Exploring the interface of a minibinder against RusA

The surface covered by this binder lies mostly along one helix of the endodeoxyribonuclease RusA from Cereibacter. A tryptophan, a leucine and several alanines form a nonpolar patch there, with charged side chains on either side. Every structure described here was computed, and every gain, loss or tie in binding was likewise an estimate, never a measurement.

Target sequence: MTVAFPCRIELPWPPKELSPNARPHRMVLAKRKREYRADCAWLAKAACGKLNAQRAELRFTFRPPDRKGRDKDNMIASIKAGIDGLADALGVDDRRFEMDFEIGEPVKNGAVIVEVTPA

Starting minibinder, 87 residues: NNLSEENRREALELAERLIEVIPERYRNGKNRRRFRRMARIAERDEDAMEVLQLFLDVVEEEEMDDEKFEPYFSILREMMREFEARQ

Computed backbone of the complex, before any changes:
């Protein structure tokens, strides 16, 4: 497959149970993490495929589902399972990611935009 | 050695499992043939095998409705066509 960089991945907004402020049942949390990781891996594989590189630069844009005030660090924590999914799909250890995070304009249902460049 | 037979067996198992777990609306003869074709592609292509396995993993992890499944399945079909074309 031919991929132009940066490749753009549109991830779903993380489920509310993945928020560090949430108090979900332990089994629900584990399931939501696995689901989000799988979704992010599939979408990353589709958009970027396996990178031919040892490192990657990732630029994240959070587009929240509403105008509520949200802590940036909490949003980053909420997508940790998704970042693991990106690493799975791209074939790059997440320790080799150089990551930058921004907050963008809200969108219905929310989204997390990731722009990936091999490094 | 049995590497070629092992790949064939693995690919067929993925195809059969997918038929069992995809949303009911998609469990039809056309899609059964599609998954069997994908299995033949994956048998000969390690990247195709990885993609088919990943698709099964995501479908099994979630109980997808038709709205979510359709775009994911469309992506799978496009990727498998590209793998087939390079063989």

The starting binder faced the target with its third and fourth helices. Its Val51, Leu54, Phe55 and Val58 in helix 3, and Tyr72, Ile75 and Leu76 in helix 4, gathered around target Trp42. Salt bridges joined binder Glu50 to target Lys45 and Lys50, binder Glu61 to target Arg34, and binder Lys68 to target Asp39. Each trial edited the running best, which at first was this design.

1. L76S vs. the running best: far weaker predicted binding. Binder Leu76, in helix 4, had rested against target Trp42, and with serine there the binder could not be placed reliably on the target. Serine is short and polar, so it probably left the indole ring without some of its nonpolar cover. Leucine stayed.

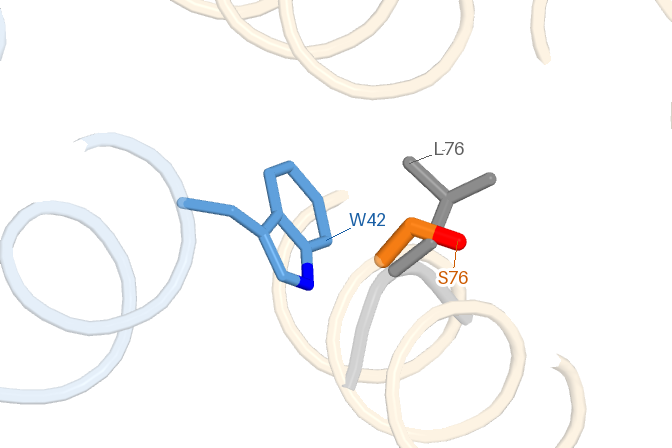
L76S is laid onto the earlier design's pose beside target Trp42, with the old side chain in gray, the new one in orange and the target in blue. Throughout, dashed lines are the polar contacts of just the one model drawn; a bond that most other predictions lack is treated as absent in the text.

2. The computed call for L54N was that binding went sharply down. From helix 3, binder Leu54 had touched target Ala41, Trp42 and Lys45, whereas the variant gave no dependable complex. Asparagine is close to leucine in size, which suggests that the trouble lay in burying a polar amide against a largely nonpolar surface. The edit was dropped.

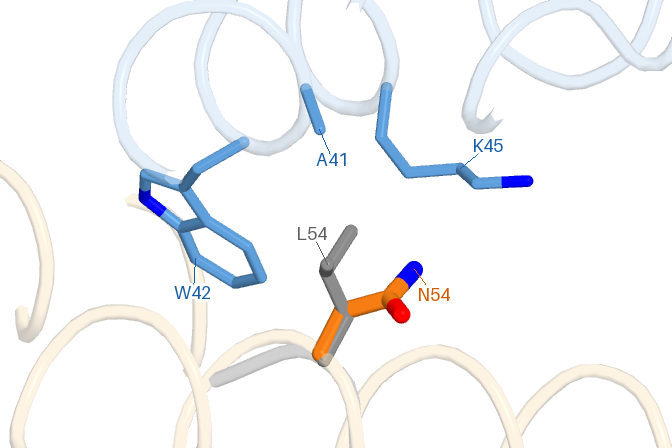
L54N is overlaid on the earlier pose with target Ala41, Trp42 and Lys45.

3. Y72P was predicted to impair binding severely. Binder Tyr72, in helix 4, had hydrogen-bonded to target Asp39 while lying against Trp42 and Leu43. With proline, the bound arrangement became uncertain. Proline has neither the aromatic ring nor the hydroxyl, and it also interrupts helical hydrogen bonding, so any of these changes may have contributed. Tyrosine was retained.

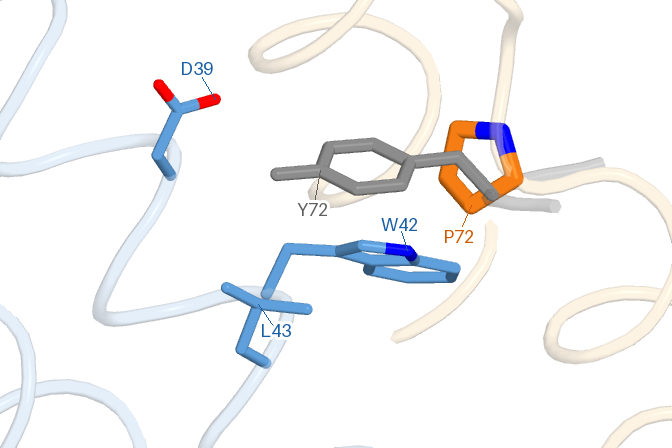
Y72P is superimposed on the earlier pose near target Asp39, Trp42 and Leu43.

4. Modelled affinity after E61D stood below that of the running best. Binder Glu61, in helix 3, had leaned on target Arg34 and formed a salt bridge with it. The shorter aspartate instead sat against target Glu35, bringing like charges together. That repulsion was a plausible cause of the decline, although this trial could not separate it from the loss of the bridge. The edit was set aside.

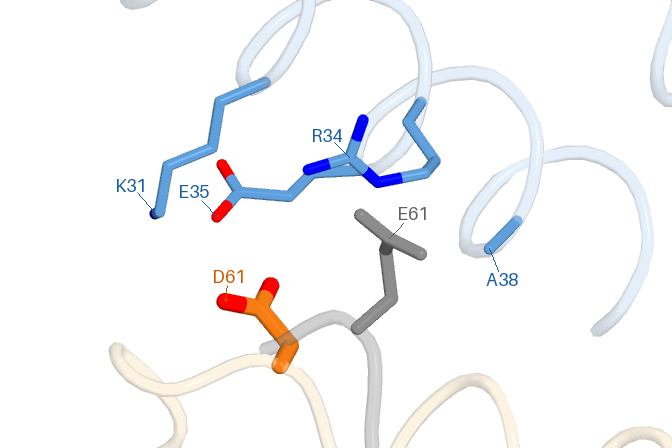
E61D is shown with target Lys31, Arg34, Glu35 and Ala38.

5. Judged against the running best, Y72W conferred greatly diminished predicted binding. No trustworthy pose emerged to replace the contacts of binder Tyr72 with target Asp39, Trp42 and Leu43. Tryptophan is aromatic too, but bulkier and without the hydroxyl. Taken with the proline result, this suggested that the site depended on tyrosine's particular shape and hydrogen bond, and Tyr72 remained.

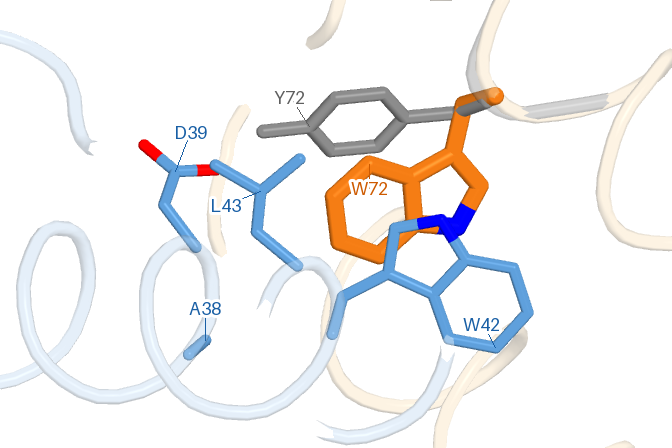
Y72W is laid onto the earlier pose among target Ala38, Asp39, Trp42 and Leu43.

6. L54Q vs. the running best: much weaker, as computed. Where binder Leu54 had fitted against target Ala41, Trp42 and Lys45, glutamine left the binder without a convincing placement. Glutamine suits a helix better than asparagine does, so their shared result pointed to polarity as the likelier problem. Leucine was kept again.

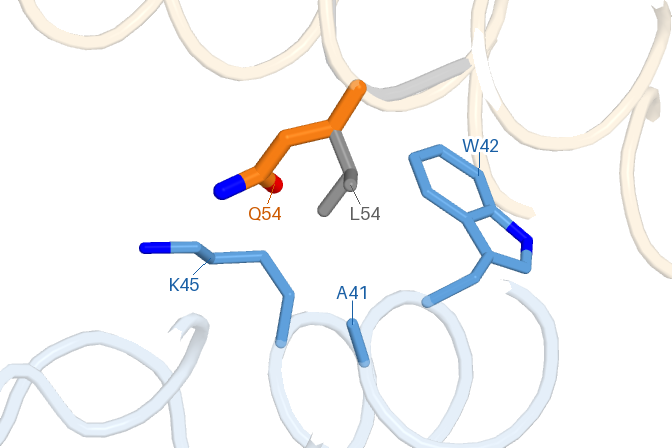
Target Ala41, Trp42 and Lys45 accompany L54Q, drawn on the earlier pose.

7. For V51S, the prediction was that binding went up. Binder Val51, in helix 3, had pressed against target Trp42 and Lys45, which serine only grazed. Elsewhere, binder Met79 gained contact with target Trp42. A smaller side chain may have let the helices settle differently around the ring, a reason to look beyond the edited residue when reading a result. V51S was carried forward.

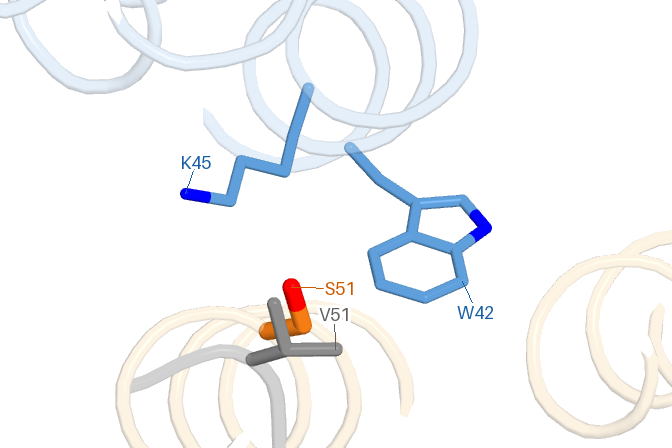
V51S appears beside target Trp42 and Lys45.

8. Expected affinity after D47R stood far below that of the running best. Binder Asp47, in helix 3, had only brushed target Lys45, yet the arginine variant had no reliable bound structure. So faint a contact did not explain the size of the loss, though a long, positive side chain near that lysine may have been repelled or crowded. Aspartate stayed.

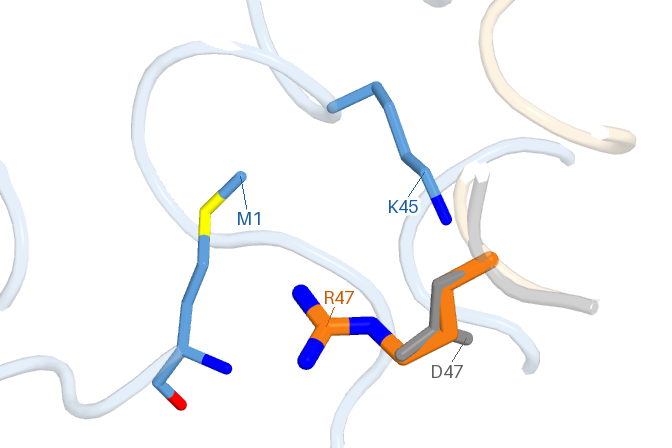
D47R is overlaid on the earlier pose with target Met1 and Lys45.

9. K68I was predicted to weaken binding greatly. Binder Lys68, in helix 4, had formed a salt bridge with target Asp39, and with isoleucine the binder's position was unresolved. A branched hydrocarbon cannot pair with a carboxylate, so the edit probably deprived that aspartate of a useful countercharge. Lysine was retained.

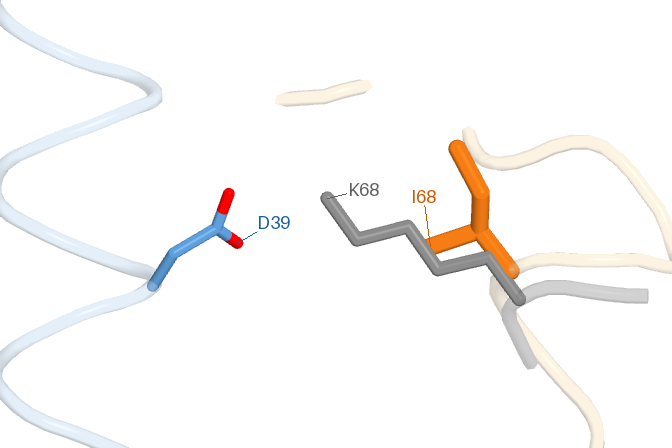
K68I is shown with target Asp39.

10. Compared with the running best, E82F gave much poorer modelled binding. Binder Glu82, in helix 4, had made only glancing contact with target Met1, and the variant yielded no credible pose. The contacts offered little explanation, although a bulky ring may have been ill suited to this edge of the interface. The edit was discarded.

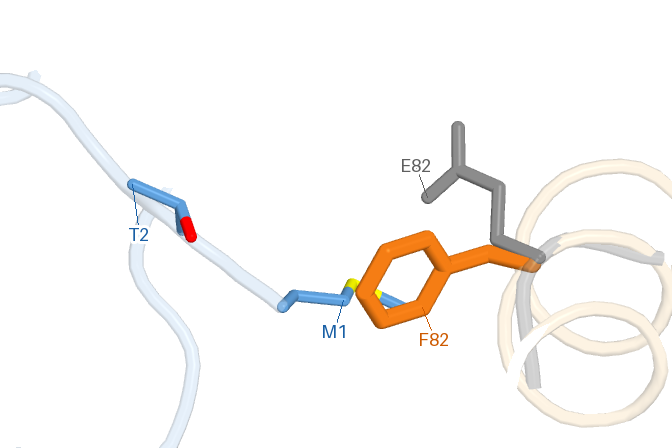
E82F is superimposed on the earlier pose near target Met1 and Thr2.

11. E61A vs. the running best: stronger predicted binding. By this point, binder Glu61 lay against target Arg34 and Glu35, with a salt bridge to Arg34 and a backbone hydrogen bond to Lys31. Alanine kept the packing and gave up the polar links. Binder Arg86 also reached target Met1, while binder Glu62 came near the like charge of target Glu35. Read alongside E61D, this suggested that an acid at position 61 cost more than its salt bridge returned; alanine's preference for helices may also have helped. E61A joined V51S in the running best.

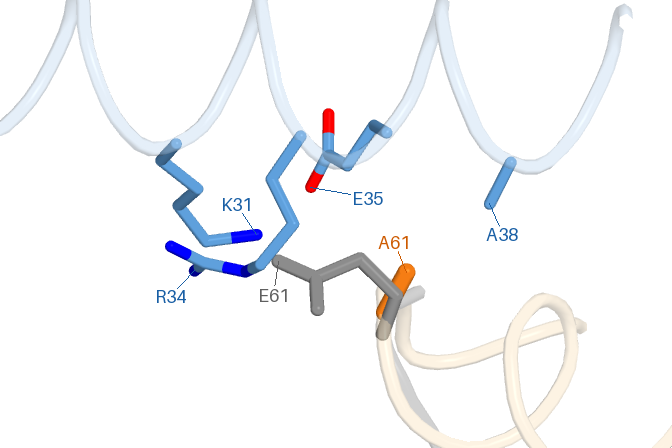
E61A appears with target Lys31, Arg34, Glu35 and Ala38.

12. The computed call for I75M was that binding rose. Binder Ile75, in helix 4, had contacted target Trp42 and Ala46, and methionine kept these while extending to Leu43. Its longer, flexible chain probably followed the nonpolar patch more closely. The gain came even though binder Leu54 lost contact with target Trp42, and binder Arg86 with target Met1. The running best became V51S/E61A/I75M.

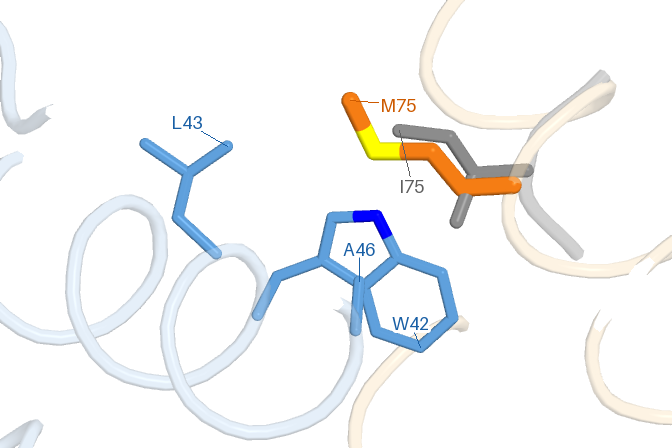
I75M is shown against target Trp42, Leu43 and Ala46.

13. E62R was predicted to make little difference to binding. Binder Glu62, in the loop between helices 3 and 4, had touched target Glu35 and sat near the negative charges of both Glu35 and Asp39. Arginine lay against both and formed a salt bridge with Asp39. However, binder Lys68 lost its own bridge to that aspartate, and binder Glu82 lost contact with target Met1. The edit seemed to trade one charge pair for another, and it was not adopted.

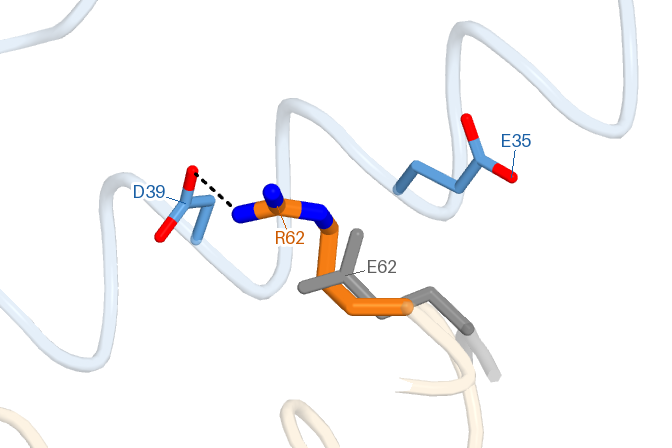
E62R appears beside target Glu35 and Asp39.

14. Computed affinity after S51E fell far below that of the running best. Binder Ser51 had scarcely met target Trp42 and Lys45, and glutamate left no well-defined complex. A nearby lysine might seem to invite an acid, but with serine also outperforming valine, the likelier reading was that this position favored a small side chain. Serine stayed.

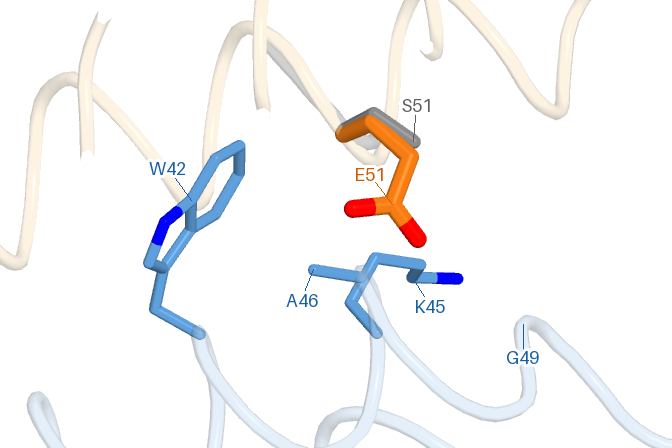
S51E is laid onto the earlier pose with target Trp42, Lys45, Ala46 and Gly49.

15. Judged against the running best, L54I conferred essentially no change in predicted binding. Binder Leu54 had been resting on target Lys45 and Ala89. Isoleucine kept these and added Ala41 and Trp42, while binder Ser51 settled against target Lys45. The broader contact brought no clear benefit, but the contrast with asparagine and glutamine supported a need for nonpolar character here. The running best kept leucine.

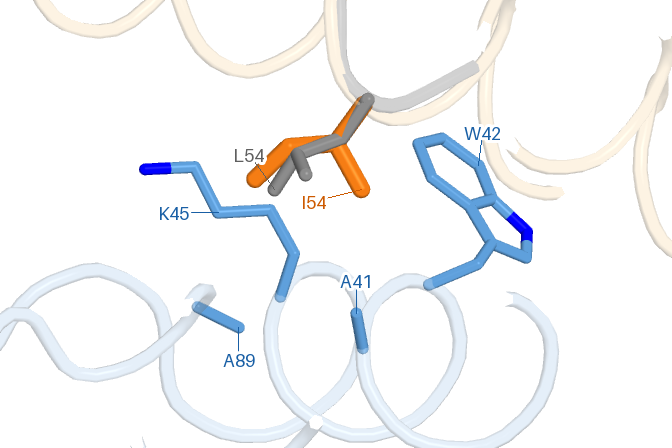
L54I is shown among target Ala41, Trp42, Lys45 and Ala89.

16. For E82Q, the modelled call was that binding dropped steeply. Binder Glu82 lay against target Met1 in the running best, and with glutamine the binder could not be positioned with any certainty. That contact did not account for the loss. Since glutamine keeps roughly the same shape, and phenylalanine had also fared badly, the negative charge may have mattered in some way the contacts did not reveal. Glutamate remained.

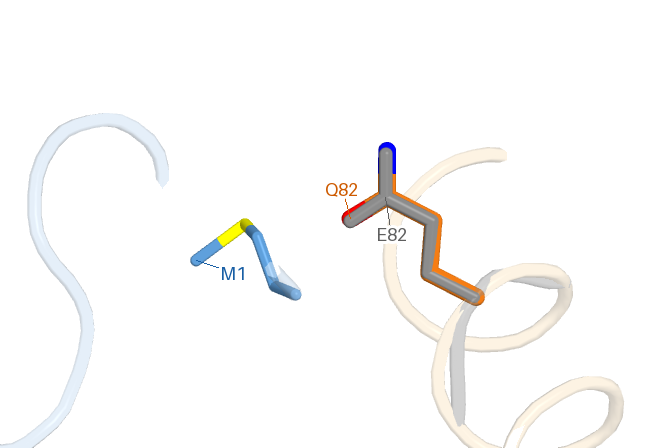
E82Q is overlaid on the earlier pose beside target Met1.

The best design overall was V51S/E61A/I75M, which had a confidently modelled interface and was predicted to bind far better than the starting design.

Final sequence: NNLSEENRREALELAERLIEVIPERYRNGKNRRRFRRMARIAERDEDAMESLQLFLDVVEAEEMDDEKFEPYFSMLREMMREFEARQ

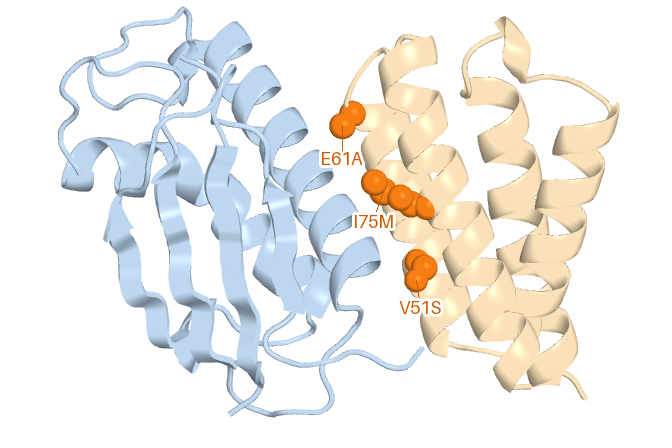
The whole final complex is shown with the target in pale blue, the binder in pale orange and the side chains changed by V51S/E61A/I75M as orange spheres.

For this target, the predictions favored a nonpolar cover over target Trp42 and its neighbors. On the binder, that meant leucine or isoleucine at 54, tyrosine at 72, methionine at 75 and leucine at 76. Binder Phe55, Val58 and Met79 completed the cover but were never varied. Around it, the predictions favored keeping binder Lys68 and Tyr72 as partners for target Asp39, while binder Glu50, also untested, paired with target Lys45 and Lys50. Small, uncharged residues did best at binder positions 51 and 61, with serine and alanine respectively.

The binder edits that the predictions disfavored were polar side chains at 54 or 76, proline or tryptophan at 72, isoleucine at 68, and an acid at 51 or 61. They also favored leaving binder Asp47 and Glu82 acidic, since every replacement tried there was costly despite how little those residues touched the target.